Client: The target is a metallopeptidase family protein from an Elusimicrobiota bacterium: MDMNQFEKIIEEAFNRIPRKFKKILEKENIRLLPRESVPAAVKDKFKNSIVFGVFIGVPHNKRSIFNIQSEPTRIELYKESFVMAFTEQEEMETQIIKTVIHEIGHYFGFSEDELRNYLV

The starting nanobody, numbered sequentially rather than by an antibody scheme, is: EVQLVESGGGVVQPGGSLRLSCAASGSIGEIYYMAWYRQAPGKQRELVALIKSSGSTKSADSVKGRFTISRVNAKDTVYLQMNSLRPEDTALYYCYMLEVRGPDFYAYWGQGTLVTVSS

Predicted complex (target, then binder):
């Protein structure tokens, strides 16, 4: 899988999101950023766990005009994590889609139980 | 935590055979698959063969028909039967386990066992 294929699958996952959430993400300019690999700082935090993606920033429900953010709010996805975990194309594409939806759920402050309800 | 212990590497002549073994120990979640990877000097690590929990297998084209991956029914040990060995099979062979626990995936690597094919 190259970065162009990875980006296409991420776009497909974004298109599956309910319209009301998609509009908020677009309005707030929340980016889904494909990356080649997991940064060392992130990798060290998560021992043997495979990190497919992360949400970085302040969740939608906790934003304040008095807060100063040091980094732009974004979602990063790591191509090498999927390639290392999955050798079958269909399994890899399925997991990319699940990860995108899961990380978007974190931006909206959903619990793991709530995410299960929206993603099933 | 899972630990992987490899054995069975060694020196063998071209056309010979070796059987690699990998025993998993420690806390057990659900095994998604177990695999053998190899890395030759100056080359990237590559998948040799994998076996899923279902028992289905996959092998690299370069070893198809020569190498067979298998599991013991206890699901704690995986084997790589290596036949008709060639000099290009010389590499450090790594055991790999991909474990799943709920929504999360965990990767475990062995330290590697050296296979040398030389006349």
């Amino acid at each position: 899988m190259d970065m162009n294929q990875f980006e296409k699958i991420i776009e497909e996952a974004f298109n599956r999101i309910p319209r009301k959430f998609k509009k908020i993400l677009e309005k707030e300019n929340i980016r889904l950023l494909p990356r080649e690999s997991v940064p060392a700082a992130v990798k060290d935090k998560f021992k043997n766990s495979i990190v497919f993606g992360v949400f970085i920033g302040v969740p939608h429900n906790k934003r304040s005009i008095f807060n100063i953010q040091s980094e732009p709010t974004r979602i990063e996805l790591y191509k090498e994590s999927f390639v290392m975990a999955f050798t079958e194309q269909e399994e890899m594409e399925t997991q990319i889609i699940k990860t995108v939806i899961h990380e978007i759920g974190h931006y909206f402050g959903f619990s793991e139980d709530e995410l299960r309800n929206y993603l099933v | 935590e899972v630990q992987l212990v490899e054995s069975g590497g060694g020196v063998v002549q071209p056309g010979g055979s070796l059987r690699l073994s990998c025993a998993a120990s420690g806390s057990i979640g659900e095994i998604y698959y177990m695999a053998w990877y190899r890395q030759a000097p100056g080359k990237q690590r590559e998948l040799v063969a994998l076996i899923k929990s279902s028992g289905s297998t996959k092998s690299a084209d370069s070893v198809k028909g020569r190498f067979t991956i298998s599991r013991v029914n206890a699901k704690d040990t995986v084997y790589l039967q290596m036949n008709s060995l060639r000099p290009e099979d010389t590499a450090l062979y790594y055991c790999y386990m991909l474990e799943v626990r709920g929504p999360d995936f965990y990767a475990y690597w062995g330290q590697g066992t050296l296979v040398t094919v030389s006349s």

Consultant: All structures and binding effects discussed here are computed predictions, not measurements.

Client: The first round changes the binder's Y to I at position 106. What happens?

Consultant: Predicted affinity falls. In CDR3, Y106 rests against the target's loop residues N48 and S49, and with isoleucine the model cannot place the nanobody reliably. A broad ring may cover this polar loop better than a branched chain. The starting design stays.

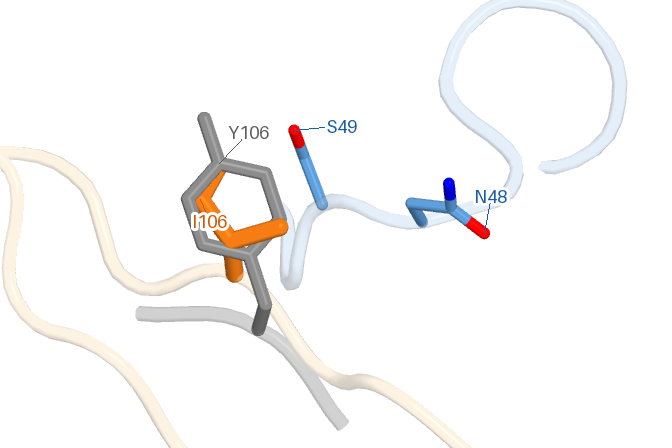
Y to I at position 106 beside target N48 and S49, with the old side chain gray, the new one orange and target residues blue. Throughout, dashed lines are the polar contacts of just the one model drawn; the discussion ignores those that don't recur across predictions.

Client: What about L to I at position 98 with A to D at position 107?

Consultant: The pair is predicted to bind worse and is dropped. L98 touches target A85, while A107 touches target I50 and shares a backbone hydrogen bond with N48. The variant's placement is uncertain. A charge beside hydrophobic I50 could be costly, but either mutation may be responsible.

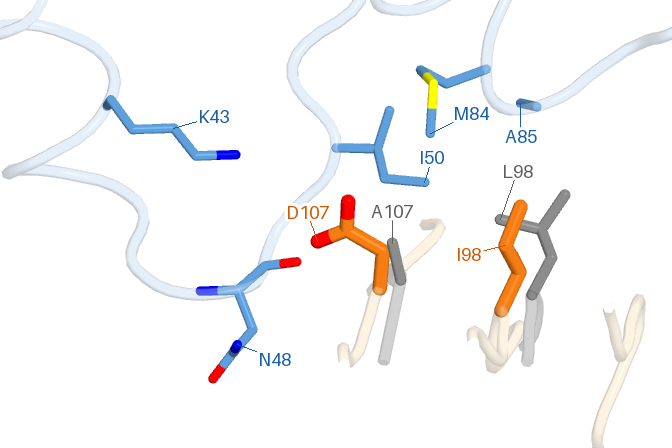
L to I at position 98 and A to D at position 107, with target N48, I50 and A85.

Client: And F to Y at position 105 with A to Q at position 107?

Consultant: Predicted affinity rises, making this the best design so far. Y105 keeps the backbone bond to target I50 and the packing against I50, F52 and F86, and also reaches A85. Q107 retains alanine's contacts and adds a hydrogen bond involving N48, a plausible benefit of its neutral amide. Elsewhere, binder Y37 meets target M84, and binder K52 trades its salt bridge with E91 for a hydrogen bond to T87. Neither mutation can be credited alone.

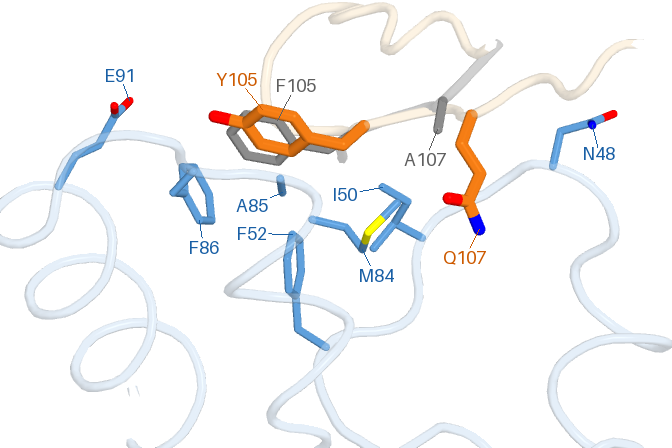
F to Y at position 105 and A to Q at position 107, with target N48, I50, F52, A85 and F86.

Client: How does that design take L to G at position 98 and Y to T at position 108?

Consultant: Predicted affinity decreases sharply, so both are discarded. L98 lies against target I50 and A85, and Y108 against N48. No dependable complex emerges, perhaps because glycine empties a hydrophobic spot while threonine offers the loop less surface.

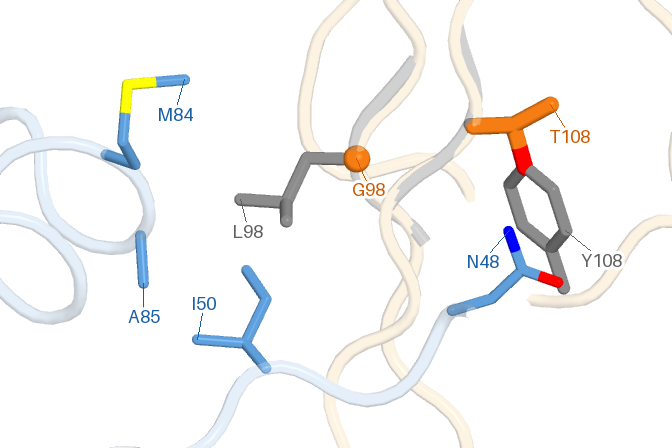
L to G at position 98 and Y to T at position 108, overlaid on the earlier pose near target N48, I50 and A85.

Client: Suppose we change Y to Q at position 106 and Q to T at position 107.

Consultant: That is predicted to bind far worse, and neither is kept. These neighbors together hold the target's N48, S49 and I50. The new arrangement is unclear, but losing both the ring and the long amide side chain may loosen that grip.

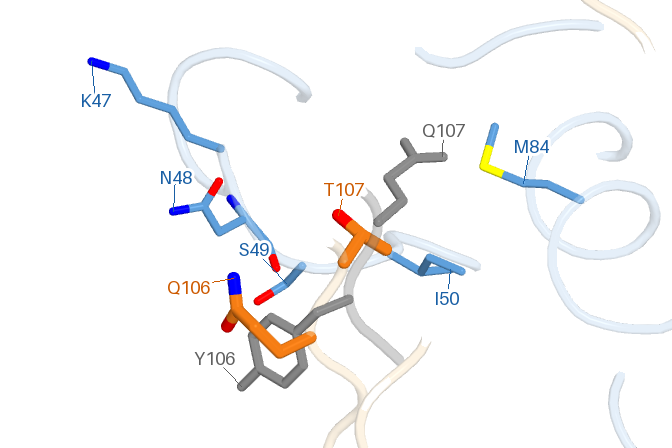
Y to Q at position 106 and Q to T at position 107, with target N48, S49 and I50.

Client: What comes of Y to L at position 33 with L to S at position 50?

Consultant: A large fall in predicted affinity rules the pair out. Y33, in CDR1, hydrogen-bonds to the backbone of target M84 and leans on T87, which the binder's L50 in CDR2 only grazes. Leucine cannot make that bond, and serine has less reach. The model finds no convincing fit.

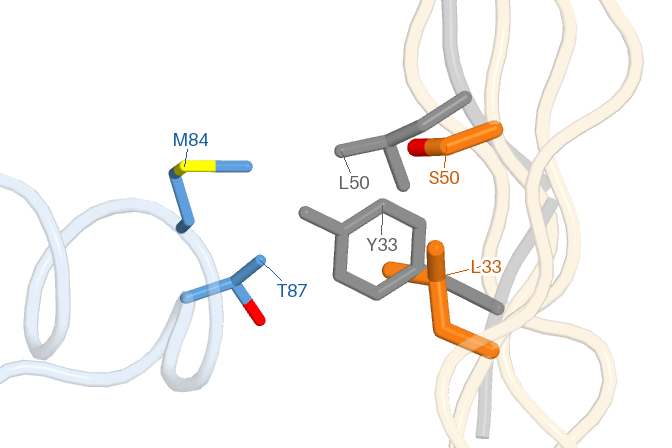
Y to L at position 33 and L to S at position 50, with target M84 and T87.

Client: And Y to L at position 33 alone?

Consultant: It too is predicted to bind much worse, with no trustworthy placement, and is set aside. The serine is therefore not needed for the drop. In this design, the tyrosine's contacts with target M84 and T87 appear hard to spare.

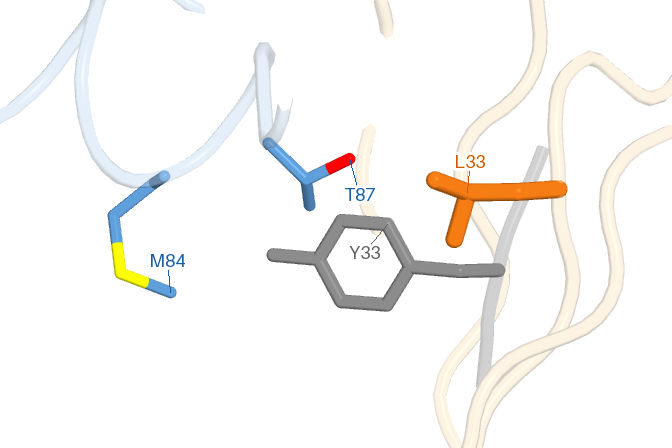
Y to L at position 33, with target M84 and T87.

Client: Next is Y to H at position 32 with Y to F at position 105.

Consultant: Predicted affinity increases, and both enter the best design so far. In CDR1, Y32 hydrogen-bonds to target E91, whereas the shorter H32 bonds to the backbone of A85. F105 keeps all the contacts of Y105, so the hydroxyl seems dispensable on this hydrophobic patch. The new bond may explain the gain, though the mutations are not separated.

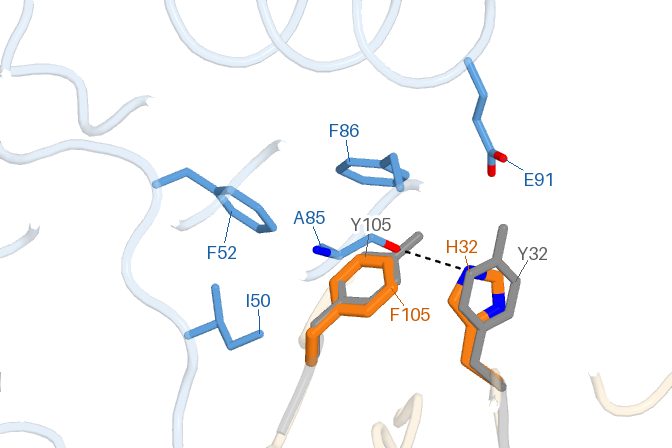
Y to H at position 32 and Y to F at position 105, with target I50, F52, A85, F86 and E91.

Client: What does L to V at position 98 do?

Consultant: The design is predicted to bind better, so valine carries forward. It touches target I50 and A85 just as leucine does, while binder K52 loses its hydrogen bond to T87. Those contacts do not explain the gain; possibly a smaller hydrophobic group lets the surfaces settle together.

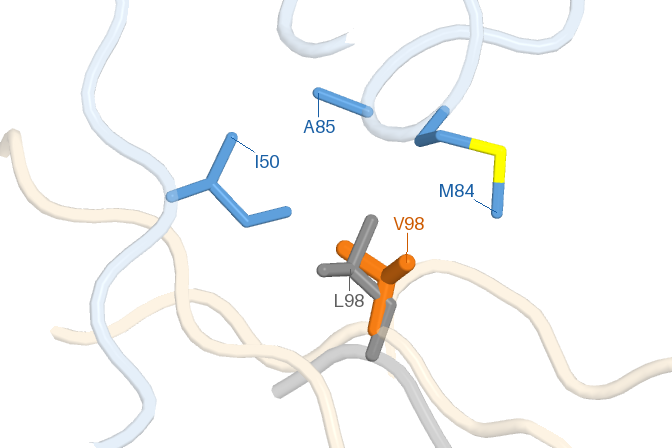
L to V at position 98, with target I50 and A85.

Client: How about V to W at position 98 and F to N at position 105?

Consultant: Predicted affinity falls steeply, and both are rejected. V98 and F105 jointly cover the target's I50, F52, A85 and F86. The variant has no clear docking position. Tryptophan may crowd the site, and polar asparagine seems a poor partner for the target's aromatic rings.

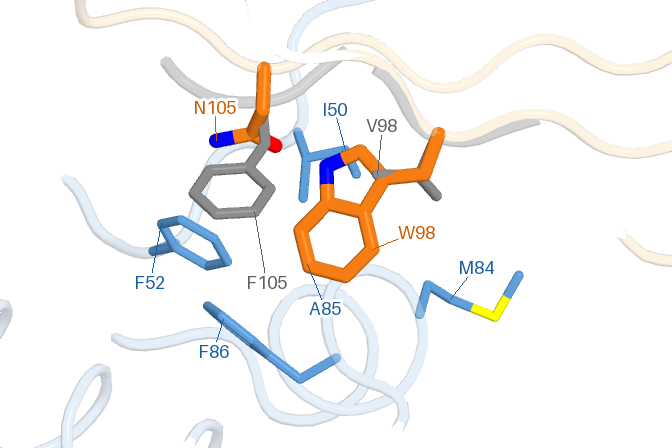
V to W at position 98 and F to N at position 105, overlaid on the earlier pose near target I50, F52, A85 and F86.

Client: What does Y to L at position 33 do in the present design?

Consultant: Here predicted affinity rises, giving a new best design so far. L33 gives up tyrosine's contacts with target M84 and T87 and sits against A85, a natural match for a nonpolar chain. Binder H32 now touches F86, while F105 leaves A85. Binder K52 regains its hydrogen bond to T87 and switches its salt bridge from E88 to E91. Since the earlier attempt, only positions 32, 98 and 105 have changed, so leucine's value evidently depends on one or more of them.

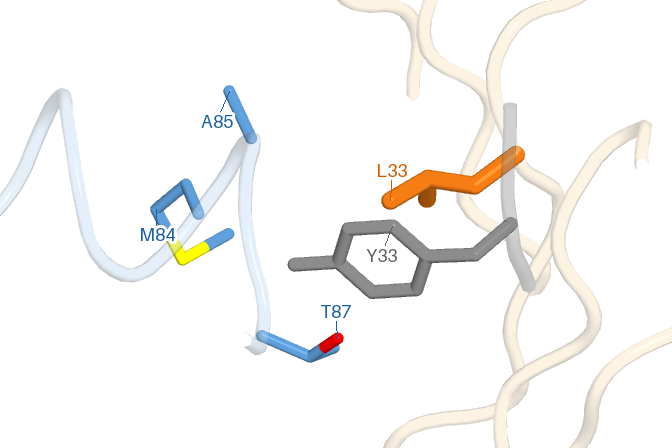
Y to L at position 33, with target M84, A85 and T87.

Client: Then L to F at position 33 with K to N at position 52?

Consultant: That variant is predicted to bind much worse and is not kept. F33 touches target T87 as well as A85, and binder H32 gains a bond to E91. However, N52 in CDR2 makes no lasting contact, forfeiting lysine's bonds to T87 and E91, and binder Y37 leaves M84. Losing lysine's reach and charge is a likely cause, though the bulkier ring may contribute.

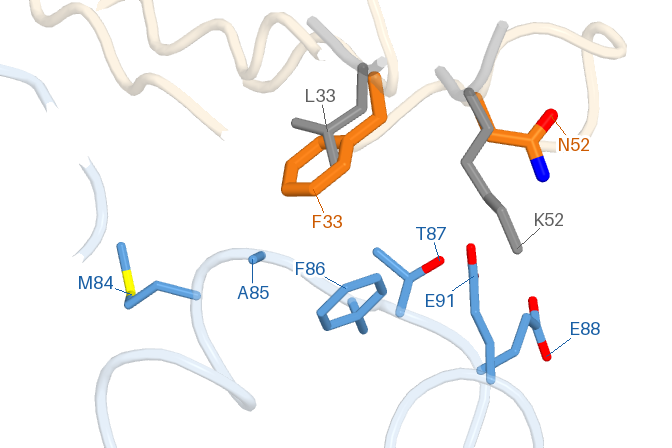
L to F at position 33 and K to N at position 52, with target A85, T87 and E91.

Client: What follows from Y to T at position 106?

Consultant: A large decrease in predicted affinity, so tyrosine stays. Threonine touches target N48 but no longer S49. Binder Q107 also loses a hydrogen bond to N48, and Y108 loses contact with it. The ring therefore seems to support this whole stretch of CDR3.

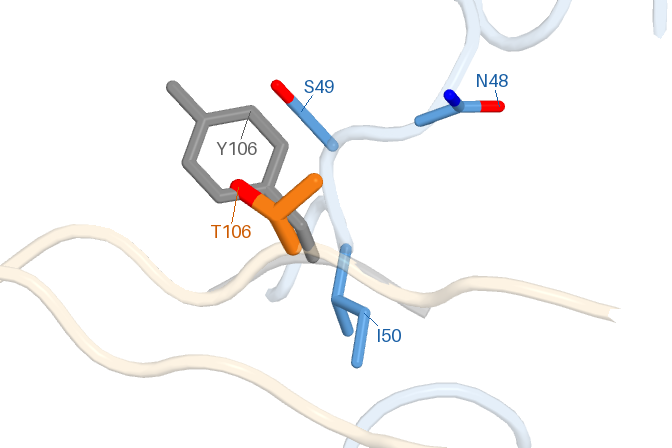
Y to T at position 106, with target N48 and S49.

Client: And K to R at position 52 with Y to K at position 108?

Consultant: Predicted affinity falls a long way, and the pair is dropped. Arginine preserves the bonds to target T87 and E91, but K108 hardly reaches N48. That target residue also loses its contact with Y106 and one bond from Q107. This points toward position 108, without clearing arginine.

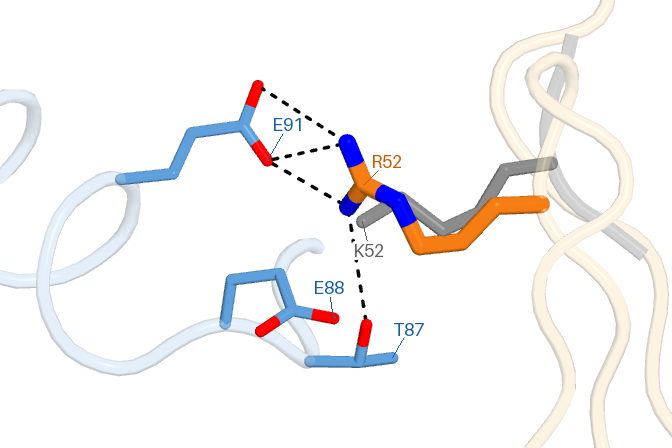
K to R at position 52, with target T87 and E91.

Client: What about Y to H at position 108?

Consultant: Predicted affinity is essentially unchanged, so the design keeps tyrosine. Histidine lies against target N48 as tyrosine does, suggesting that a flat ring is enough here.

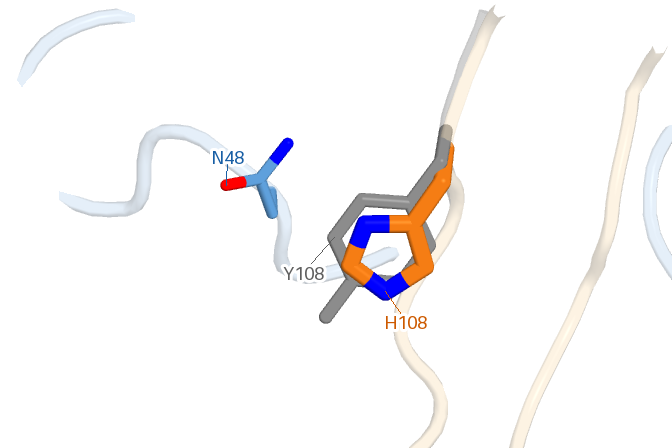
Y to H at position 108, with target N48.

Client: How do Y to M at position 96 and Y to Q at position 106 fare?

Consultant: They are predicted to bind far worse and are discarded. Y96 in CDR3 presses on target M84 and hydrogen-bonds to its backbone, which methionine's side chain cannot replicate. Glutamine removes the ring over N48 and S49. The complex is too uncertain to apportion blame.

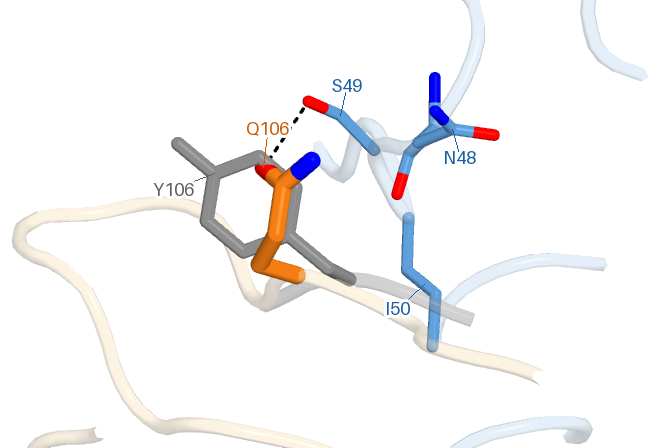
Y to Q at position 106, with target N48 and S49.

Client: And V to Y at position 98?

Consultant: Predicted affinity decreases greatly, so valine remains. V98 nestles against target I50, and with tyrosine no reliable binding arrangement appears. As with tryptophan, the likely problem is a large ring in a tight space.

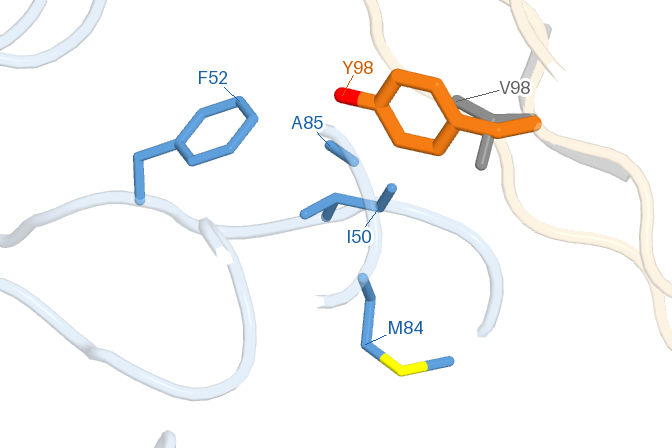
V to Y at position 98, overlaid on the earlier pose near target I50 and A85.

Client: What happens with L to V at position 33 and K to V at position 58?

Consultant: The pair is predicted to bind much worse and is rejected. L33 touches target A85, while K58 in CDR2 lies against T87 and hydrogen-bonds to its backbone. Valine is shorter than either and cannot supply that side-chain bond, which may explain why the model no longer settles on a position.

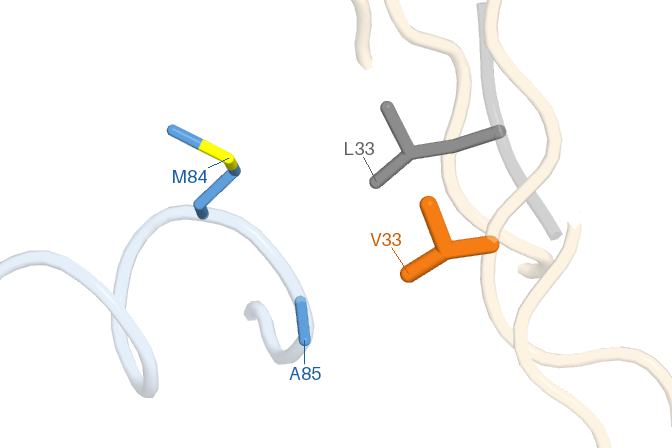
L to V at position 33, with target M84 and A85.

Client: Which design comes out best overall?

Consultant: The one with H32, L33, V98 and Q107, which has a confidently modelled interface and is predicted to bind far better than the start: EVQLVESGGGVVQPGGSLRLSCAASGSIGEIHLMAWYRQAPGKQRELVALIKSSGSTKSADSVKGRFTISRVNAKDTVYLQMNSLRPEDTALYYCYMVEVRGPDFYQYWGQGTLVTVSS

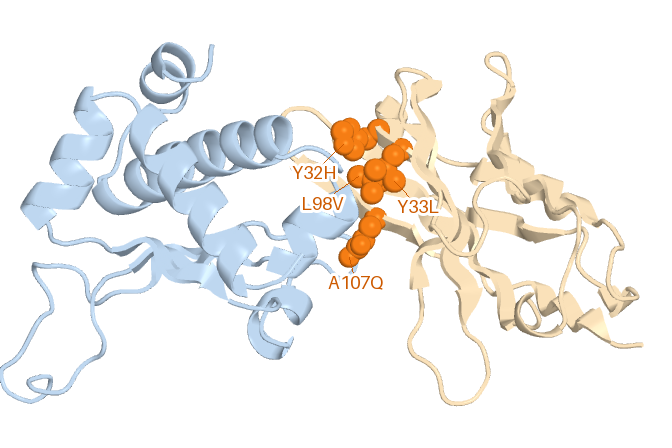
The whole final complex, with the target pale blue, the binder pale orange and side chains that differ from the start as orange spheres.

Client: So what does this target want from a binder?

Consultant: The predictions favor holding two neighboring patches. At target N48 to F52, they favor backbone hydrogen bonds from binder positions 105 and 107, with an aromatic 105 covering I50, F52 and F86. They also favor tyrosine at 106, glutamine at 107 and a ring, tyrosine or histidine, at 108. Position 98 does best with compact valine against I50.

At target M84 to E91, the favored design has binder Y96 and Y37 against M84, H32 bonding to the A85 backbone, and L33 touching A85, though that leucine helps only in the later background. Long, positively charged side chains at binder positions 52 and 58 engage T87, with 52 also pairing with E91.

The predictions argue against large rings at 98 and against replacing the ring at 106. Less certainly, because those mutations come in pairs, they disfavor short side chains at 52 and 58 and losing the rings at 96, 105 or 108.